# Fitting a nanobody to molybdopterin synthase small subunit

How does a binder grip a surface where aromatic and aliphatic side chains lie among charged ones, next to a glycine-rich tail that offers little but backbone? Covering the nonpolar groups is generally favorable, but any polar group buried along with them needs a partner to replace the water it loses. This is the problem posed by the molybdopterin synthase small subunit from an unclassified Candidatus Bathyarchaeota archaeon.

Target sequence: MFDLRVKVKAYATIRDAIGASVEVRLHEGASVKDLLNELTRSHGKSSSERVLDQSGGLLPYVKLLVNGRDIDLLNRLETKLKDGDEVALFPPVGGG

Starting nanobody (VHH): QVQLQESGGGLVQAGGSLRLSCAASGSISSLNLMGWYRQAPGKQREFVAISVEDDSFEAGSVKGRFTISRDNAKNTVYLQMNSLEPEDTAVYYCNVYDGPRQYWGQGTQVTVSA

Structure prediction before any mutation:
């Protein structure tokens, strides 16, 4: 069994919370949901509040791309990840 | 309802440049995501670039060659495409995400000849 390594690039206010780039290790078969849960565990609740609601779902209007593909065009939070995938996170709002 | 008008596509030789424009009209929030996707024949639609406020992100395959910018007063996003390669040949689609709604343009053809 091999761990997946996923690079997460964060933009705008999410970048302020978790840094511009972070590598996350996940189990084989992990999904976008698992990635978001791991980010919460590794970077604390303040980081997750910029991306997740209290139930662990994605906040409205957060944009997430896997290797440049919008998860709205895939299986959203159930989209499966592969070793070496790059995930980009954008909030729908920013400071003026 | 938001309507998108793309322009700037065409035929260009490898190494050349094009600038795509996409103007959004209608009711959209003051904060939204505007970007570009493309679809080459026989391939799935793929991300090219996205802009949110003063931040932007370009796909790795086009980073350094393509630059996204926007004019918020005109609700218009631009894609400056330099050092074009035949592999950049595709229909380029403007996308506006004004959550929860997404809007797509009709697409503009970009053809890069060797």
């Amino acid at each position: 069994m091999f761990d997946l390594r996923v690079k997460v690039k964060a933009y705008a206010t999410i970048r302020d919370a978790i840094g511009a780039s972070v590598e996350v290790r996940l189990h084989e078969g992990a999904s976008v949901k698992d990635l978001l849960n791991e980010l919460t565990r590794s970077h604390g609740k303040s980081s997750s509040e910029r991306v997740l609601d209290q139930s662990g779902g994605l906040l409205p209007y957060v944009k997430l791309l896997v290797n440049g593909r919008d998860i709205d065009l895939l299986n959203r939070l159930e989209t499966k990840l592969k070793d070496g995938d790059e995930v980009a996170l954008f909030p729908p709002v920013g400071g003026g | 309802q938001v309507q998108l008008q793309e322009s700037g596509g065409g035929l260009v030789q490898a190494g050349g440049s094009l600038r795509l424009s996409c103007a959004a009209s209608g009711s959209i929030s003051s904060l939204n995501l505007m970007g570009w996707y493309r679809q080459a024949p026989g391939k799935q639609r793929e991300f090219v670039a996205i802009s949110v406020e003063d931040d932007s992100f370009e796909a790795g395959s086009v980073k350094g060659r393509f630059t996204i910018s926007r004019d918020n007063a005109k609700n218009t996003v631009y894609l400056q495409m330099n050092s074009l390669e035949p592999e950049d040949t595709a229909v380029y689609y403007c996308n506006v995400y004004d959550g929860p709604r997404q809007y797509w343009g009709q697409g503009t053809q970009v053809t890069v000849s060797a």

All structures and changes in binding described here are computed predictions, with no measurement behind them. Residues are numbered sequentially along each chain, not by an antibody scheme. Each variant is made from the best design so far, called the reference, and compared with it.

## F57G and P100I

The binder's Phe57, in CDR2, lies against target Tyr11, Leu65 and Ala88, while its Pro100, in CDR3, meets target Tyr61. With glycine and isoleucine in their places, the predicted binding outlook is negative.

No reliable complex emerges. Removing the whole side chain at 57 may leave a nonpolar patch uncovered, though P100I could also be responsible. The starting design remains the reference.

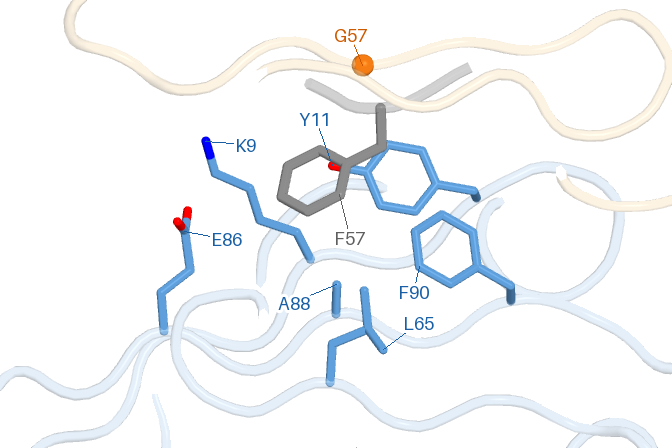
F57G near target Tyr11, Leu65 and Ala88, with the old side chain gray, the new one orange and target residues blue. In every panel, a dashed line is a polar contact in that particular model; the text counts only contacts that most of the models share.

## V52M

In CDR2, the binder's Val52 rests on target Phe90. The affinity of the V52M variant is estimated to be lower than that of the reference.

Its placement on the target is uncertain. A longer, more flexible side chain may fit poorly among these particular neighbors, and valine stays.

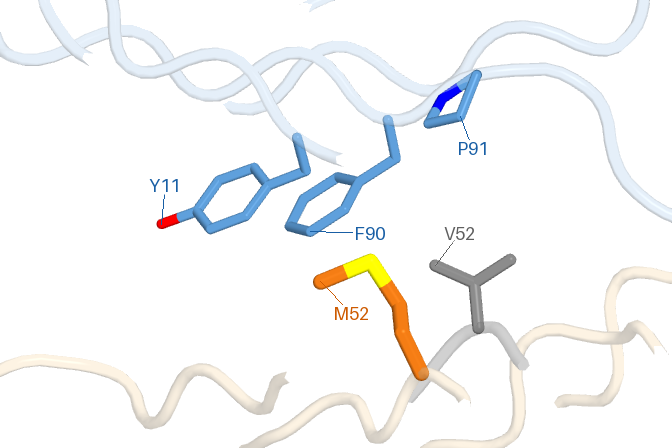
V52M beside target Tyr11, Phe90 and Pro91.

## L31W, S51L and V52M

Here V52M, at the contact with target Phe90, comes with two other enlargements. The binder's Leu31, in CDR1, touches target Val93, and its Ser51, in CDR2, has no stable partner. With all three included, the binder is expected to underperform the reference.

No dependable structure shows which mutation matters, although V52M is already unfavorable alone in this background. The set is dropped.

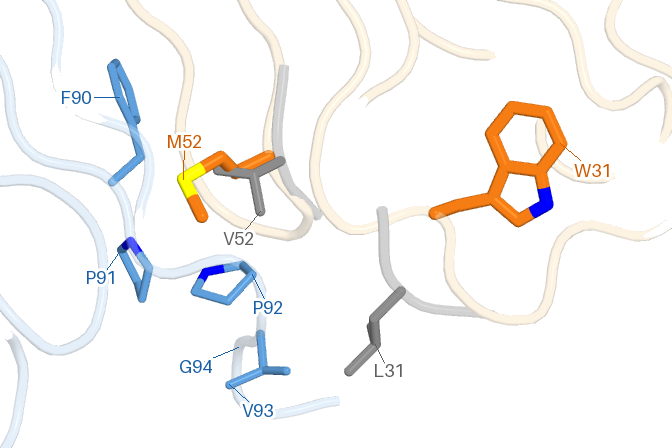
V52M and L31W laid onto the earlier design's pose, along target Phe90 to Gly94.

## S51L and Y97F

The binder's Tyr97, in CDR3, sits against target Tyr61 and Lys63. Y97F removes its hydroxyl, while S51L replaces a serine with no lasting target contact. In the prediction, this pair seems to hurt binding.

The variant has no well-defined binding mode, so the contacts offer no explanation, and the reference is unchanged.

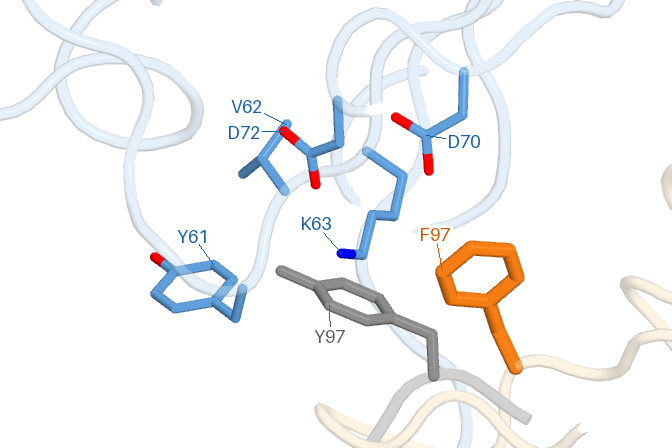
Y97F among target Tyr61, Lys63 and Asp72.

## L31W

Tryptophan alone now replaces the binder's Leu31, the partner of target Val93. The short version for L31W: predicted binding is worse.

The new ring cannot be placed reliably. It may be hard to accommodate in the starting arrangement of the two proteins, and leucine is retained.

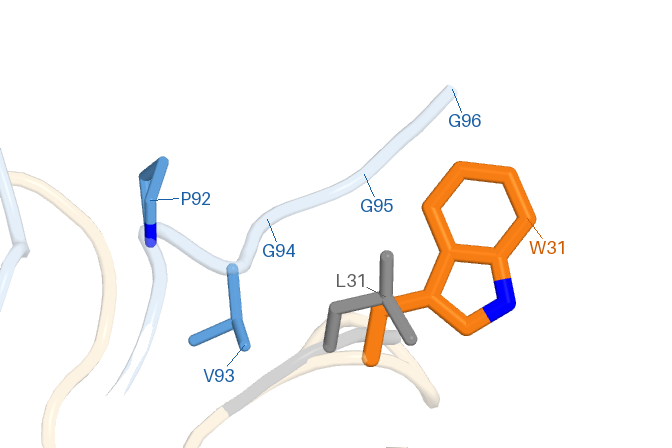
L31W beside the target tail, Pro92 to Gly96.

## G99W

The binder's Gly99, in CDR3, only grazes target Tyr61. For tryptophan at this position, the computed binding outlook is negative.

No convincing complex forms in the model, and the mutation is discarded. Glycine permits backbone angles that other residues resist, so the cost may lie in loop shape as well as bulk.

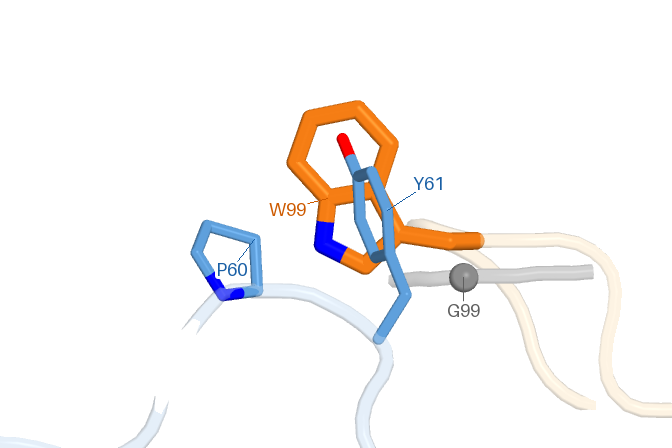
G99W laid onto the earlier design's pose, near target Pro60 and Tyr61.

## L31G

This mutation removes the side chain with which the binder's Leu31 reaches target Val93. The variant's affinity is estimated to fall below that of the reference.

Its orientation is unresolved. A lost nonpolar contact and a looser CDR1 are both plausible causes, and Leu31 stays.

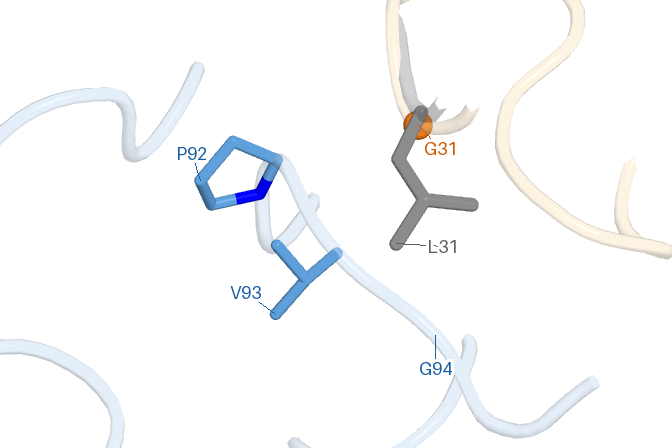
L31G laid onto the earlier design's pose, by target Pro92, Val93 and Gly94.

## V52M, F57P and Y97F

Three binder residues change together: Val52, on target Phe90; Phe57, on target Tyr11, Leu65 and Ala88; and Tyr97, on target Tyr61 and Lys63. With these mutations included, the binder is predicted to outbind the reference by a wide margin, and it becomes the new reference.

The nanobody shifts on its target. Met52 spans target Phe90 and Val93, Pro57 meets target Tyr11 and Phe90, and Phe97 lies along target Tyr61, Val62 and Lys63. Elsewhere, the binder's Asn32 gains a backbone-to-backbone hydrogen bond with target Val93, its Tyr37 hydrogen-bonds to target Lys63, and its Gln44 reaches target Arg69. Binder Asp55 and Pro100 lose their packing with target Tyr11 and Tyr61, respectively.

The gain probably reflects this reseating, and no single mutation can take the credit. Notice that V52M, unfavorable alone, belongs to a favorable combination.

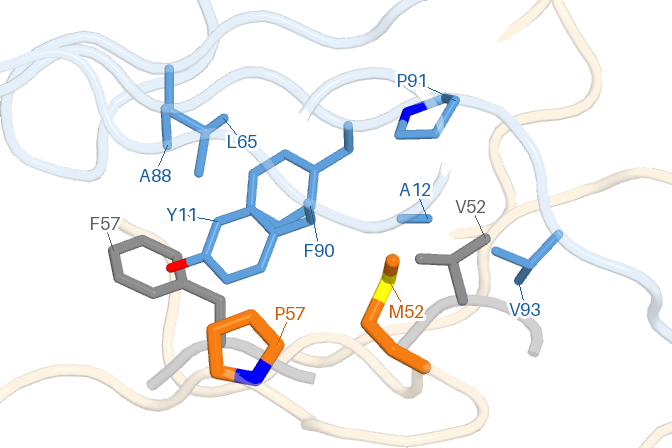
F57P and V52M with target Tyr11, Phe90 and Val93.

## S51L

In the new reference, the binder's Ser51 makes only glancing contact with target Val93. In the prediction, S51L seems to help binding, and it is carried forward.

Leucine is just as marginal at the interface, so contacts do not explain the gain. It may steady CDR2 in the shifted arrangement. The earlier variants containing S51L have a different background and additional mutations, so they say little about its own effect.

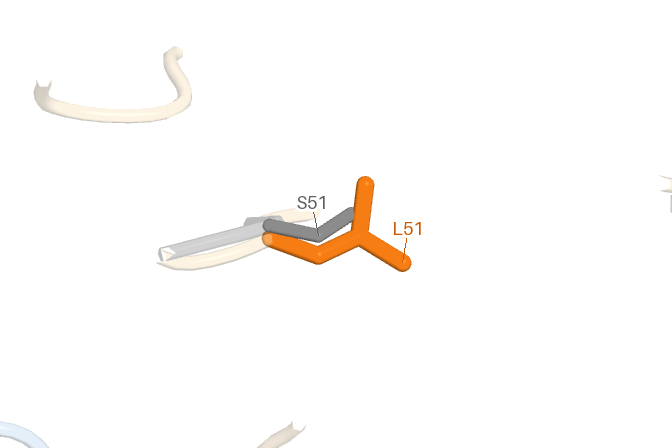
S51L, with no target residue close enough to be drawn.

## L31I and N32L

In CDR1, the binder's Leu31 now touches target Pro92 and Gly94, and its Asn32 pairs with the backbone of target Val93. The short version for L31I with N32L: much worse predicted binding.

Ile31 has no stable target contact. Leu32 meets target Tyr61 and Pro92, but the backbone hydrogen bond disappears, as does the contact of binder Glu53 with target Val93. The new nonpolar contacts apparently cannot repay a weaker hold on the tail. Neither mutation is kept.

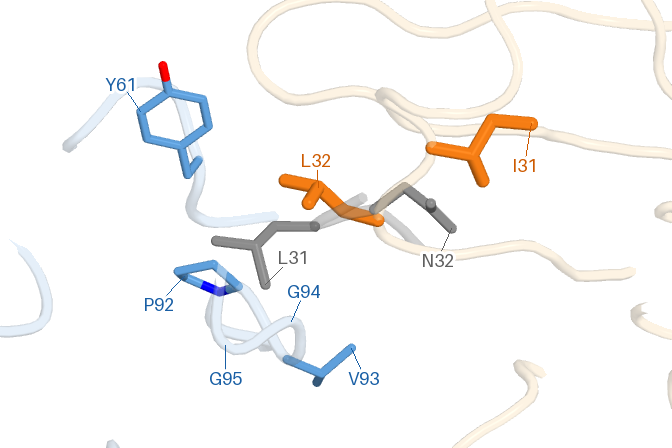
N32L and L31I with target Tyr61 and Pro92 to Gly95.

## N32D

Aspartate preserves the shape of the binder's Asn32, whose backbone bonds to target Val93, but adds a negative charge. The modelled binding outlook is strongly negative.

No trustworthy structure results, and Asn32 stays. Aspartate could in principle make the same backbone bond, so the amide side chain may help shape the loop, or the charge may be costly to bury.

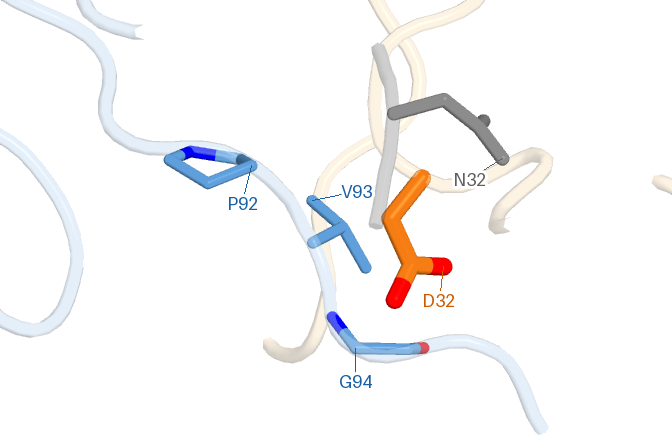
N32D laid onto the earlier design's pose, near target Pro92, Val93 and Gly94.

## L31A, P57A and F97R

Alanines replace the binder's Leu31, on target Pro92 and Gly94, and Pro57, on target Tyr11 and Phe90. Arginine replaces its Phe97, on target Tyr61, Val62 and Lys63. This variant's affinity is estimated to be far below that of the reference.

The binding geometry is uncertain, and the variant is set aside. Trimming two nonpolar contacts at once could account for the loss, but the three effects cannot be separated.

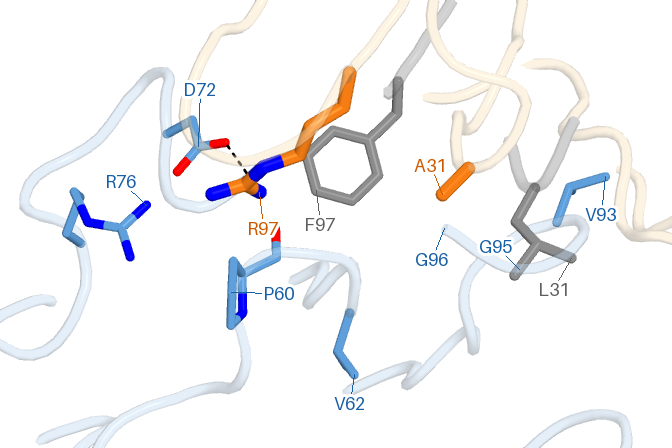
F97R and L31A with target Pro60, Asp72, Val93 and Gly95.

## L33V, I50P and L51Q

The binder's Leu33, in CDR1, touches target Lys63, Phe90, Pro91 and Val93. In CDR2, its Ile50 rests on target Phe90 and its Leu51 skims target Val93. With all three mutated, the binder is expected to fall far short of the reference.

The model finds no clear fit, and none is retained. A shorter side chain at 33 and a proline at 50 might both disturb the packing around target Phe90, while L51Q gives up a favorable leucine.

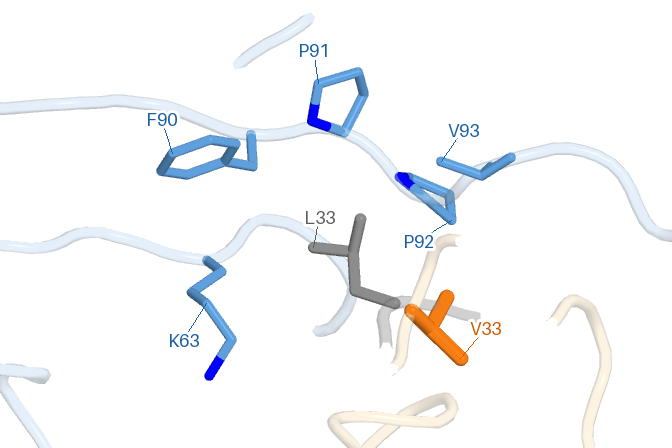
L33V laid onto the earlier design's pose, with target Lys63 and Phe90 to Val93.

## N95D, F97Y and G99S

All three positions are in the binder's CDR3. Asn95 lightly touches target Lys63, Phe97 lies along target Tyr61 to Lys63, and Gly99 brushes target Pro60 and Tyr61. In the prediction, this combination seems to hurt binding badly.

With no reliable complex, the cause remains open, and the reference stands. Placing an acid near the target's lysine is evidently not enough to carry this set.

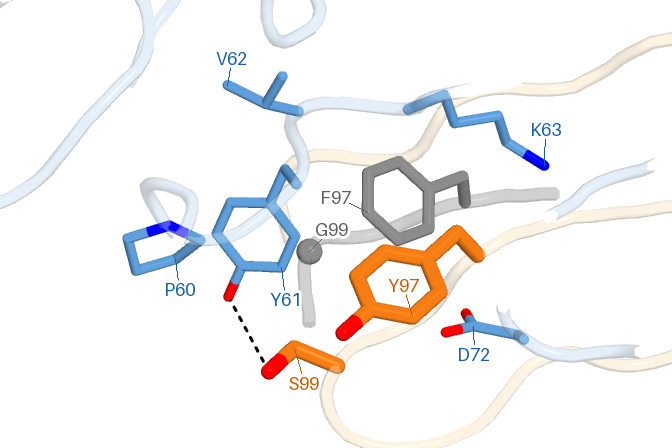
F97Y and G99S near target Pro60, Tyr61, Lys63 and Asp72.

## L31W and F97R

Tryptophan replaces the binder's Leu31, on target Pro92 and Gly94, and arginine replaces its Phe97, on target Tyr61, Val62 and Lys63. The short version: better predicted binding, and a new reference.

Trp31 covers target Pro92, Val93 and Gly94. Arg97 still lies against target Tyr61 and Lys63, and adds a hydrogen bond to the backbone of target Pro60 and a salt bridge with target Asp72. These gains seem to outweigh the nearby positive charge of Lys63 and the lost contacts of binder Leu33 with target Val93 and binder Pro100 with target Pro60.

Neither mutation is isolated here. Since L31W alone is unfavorable in the starting design, its fit may depend on the shifted arrangement or on Arg97.

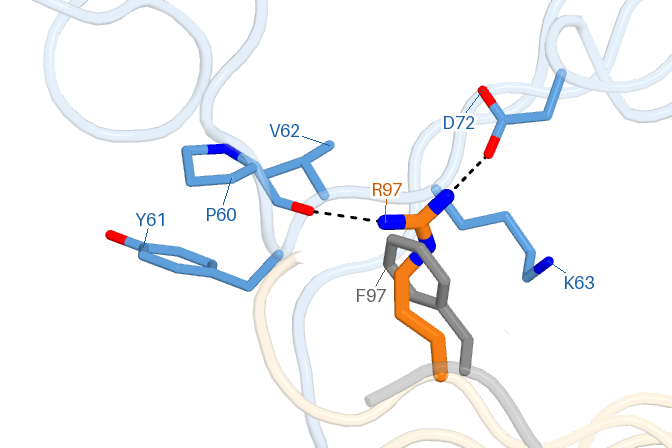
F97R among target Pro60, Tyr61, Lys63 and Asp72.

## N32G

Glycine removes the side chain of the binder's Asn32, the backbone partner of target Val93. The predicted binding outlook is strongly negative.

Gly32 keeps only a faint contact with Val93, without the hydrogen bond. Binder Trp31 loses target Val93 and Gly94, and binder Glu53 also loses Val93. The asparagine, which is kept, probably organizes CDR1: even a backbone bond can depend on a side chain.

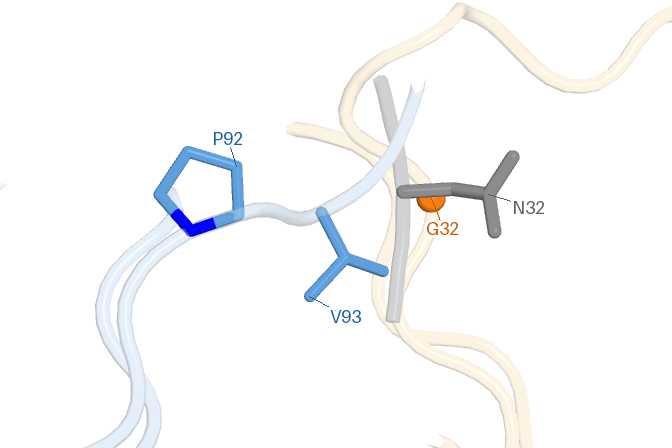
N32G beside target Pro92 and Val93.

## S30W, L51I and N95W

The binder's Ser30, in CDR1, shares a backbone hydrogen bond with target Gly95. Its Leu51 grazes target Val93, and its Asn95 now hydrogen-bonds to target Lys63. The triple variant's affinity is estimated to be far lower than that of the reference.

It cannot be positioned with confidence and is dropped. Large rings at two small polar positions may crowd the interface, although L51I could contribute too.

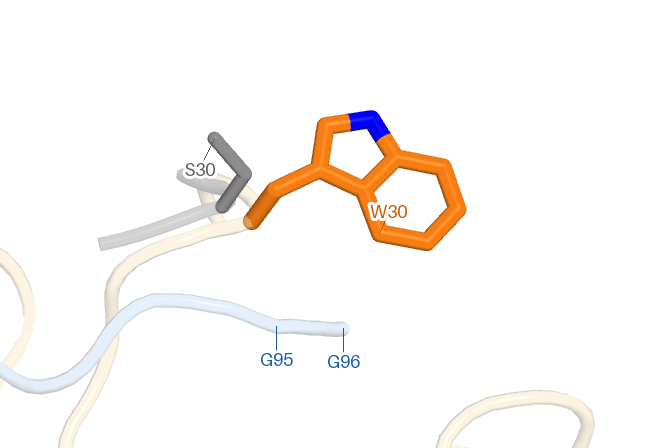
S30W laid onto the earlier design's pose, next to target Gly95 and Gly96.

## E53D, P57D and R97L

In the binder's CDR2, Glu53 touches target Val93, and Pro57 meets target Tyr11 and Phe90. Its Arg97 engages target Pro60, Tyr61, Lys63 and Asp72. With these mutations included, the binder is expected to underperform the reference severely.

No credible complex is obtained, and the set is rejected. Leucine cannot make arginine's salt bridge, and a carboxylate at 57 would probably suit the aromatic patch poorly, but neither cause is tested alone.

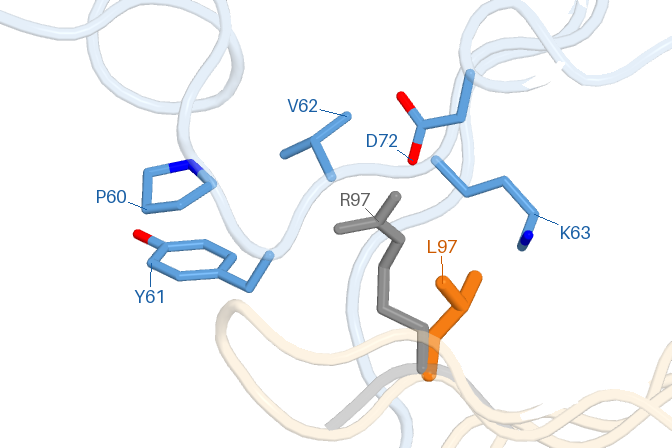
R97L laid onto the earlier design's pose, with target Pro60, Tyr61, Lys63 and Asp72.

## N32Q and L51S

The binder's Asn32, bonded to the backbone of target Val93, grows by one methylene. Its Leu51, at the fringe of the same valine, returns to serine. In the prediction, the pair seems to hurt binding greatly.

Gln32 preserves the backbone bond and binder Pro100 regains target Pro60, but binder Leu33 loses target Phe90 and binder Glu53 loses target Val93. Subtle changes in either loop may loosen the packing. The reference is unchanged.

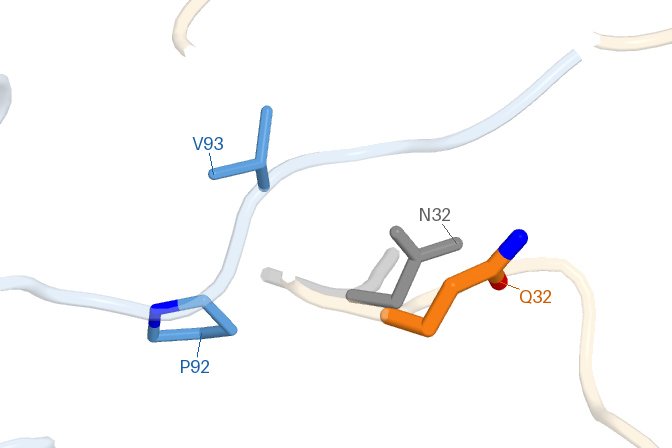
N32Q beside target Pro92 and Val93.

## The resulting design

The best design carries L31W, S51L, V52M, F57P and Y97R relative to the start, and is predicted to bind far better, with a confidently modelled interface.

Final sequence: QVQLQESGGGLVQAGGSLRLSCAASGSISSWNLMGWYRQAPGKQREFVAILMEDDSPEAGSVKGRFTISRDNAKNTVYLQMNSLEPEDTAVYYCNVRDGPRQYWGQGTQVTVSA

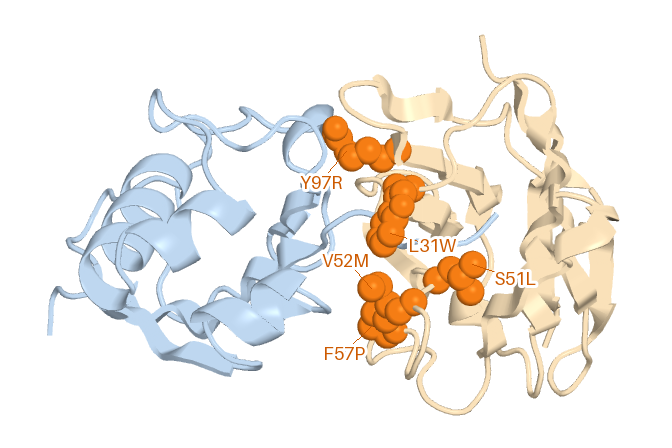
The final complex, with the target pale blue, the binder pale orange and side chains that differ from the start as orange spheres.

## What this target wants from a binder

The predictions favor nonpolar cover for target Phe90, supplied by binder Leu33, Ile50, Met52 and Pro57, with the last two also reaching target Tyr11. Leucine is preferred to serine at binder position 51, despite making almost no contact.

Along the target's tail, they favor backbone pairing: binder Ser30 with target Gly95, and binder Asn32 with target Val93, with the binder's broad Trp31 ring alongside. Every variant that replaces Asn32 is predicted to bind far worse, including those that change nothing else.

Around the target's charges, they favor polar partners. Binder Arg97 pairs with target Asp72, while binder Tyr37, Asn95 and Gln102 hydrogen-bond to target Lys63, and Gln102 also to target Asp70 and Asp72. The binder's framework extends the interface, with Gln44 on target Arg69, Phe47 on target Leu65 and Gly68, and Arg45 and Trp104 on target Leu73.

The predictions discourage stripping side chains from the nonpolar contacts, replacing binder Gly99, and putting an acid at binder positions 32, 57 or 95, although much of that evidence comes from combined mutations. These preferences depend on context: Met52 and Trp31 each lower predicted binding in the starting nanobody, yet both belong to the best design.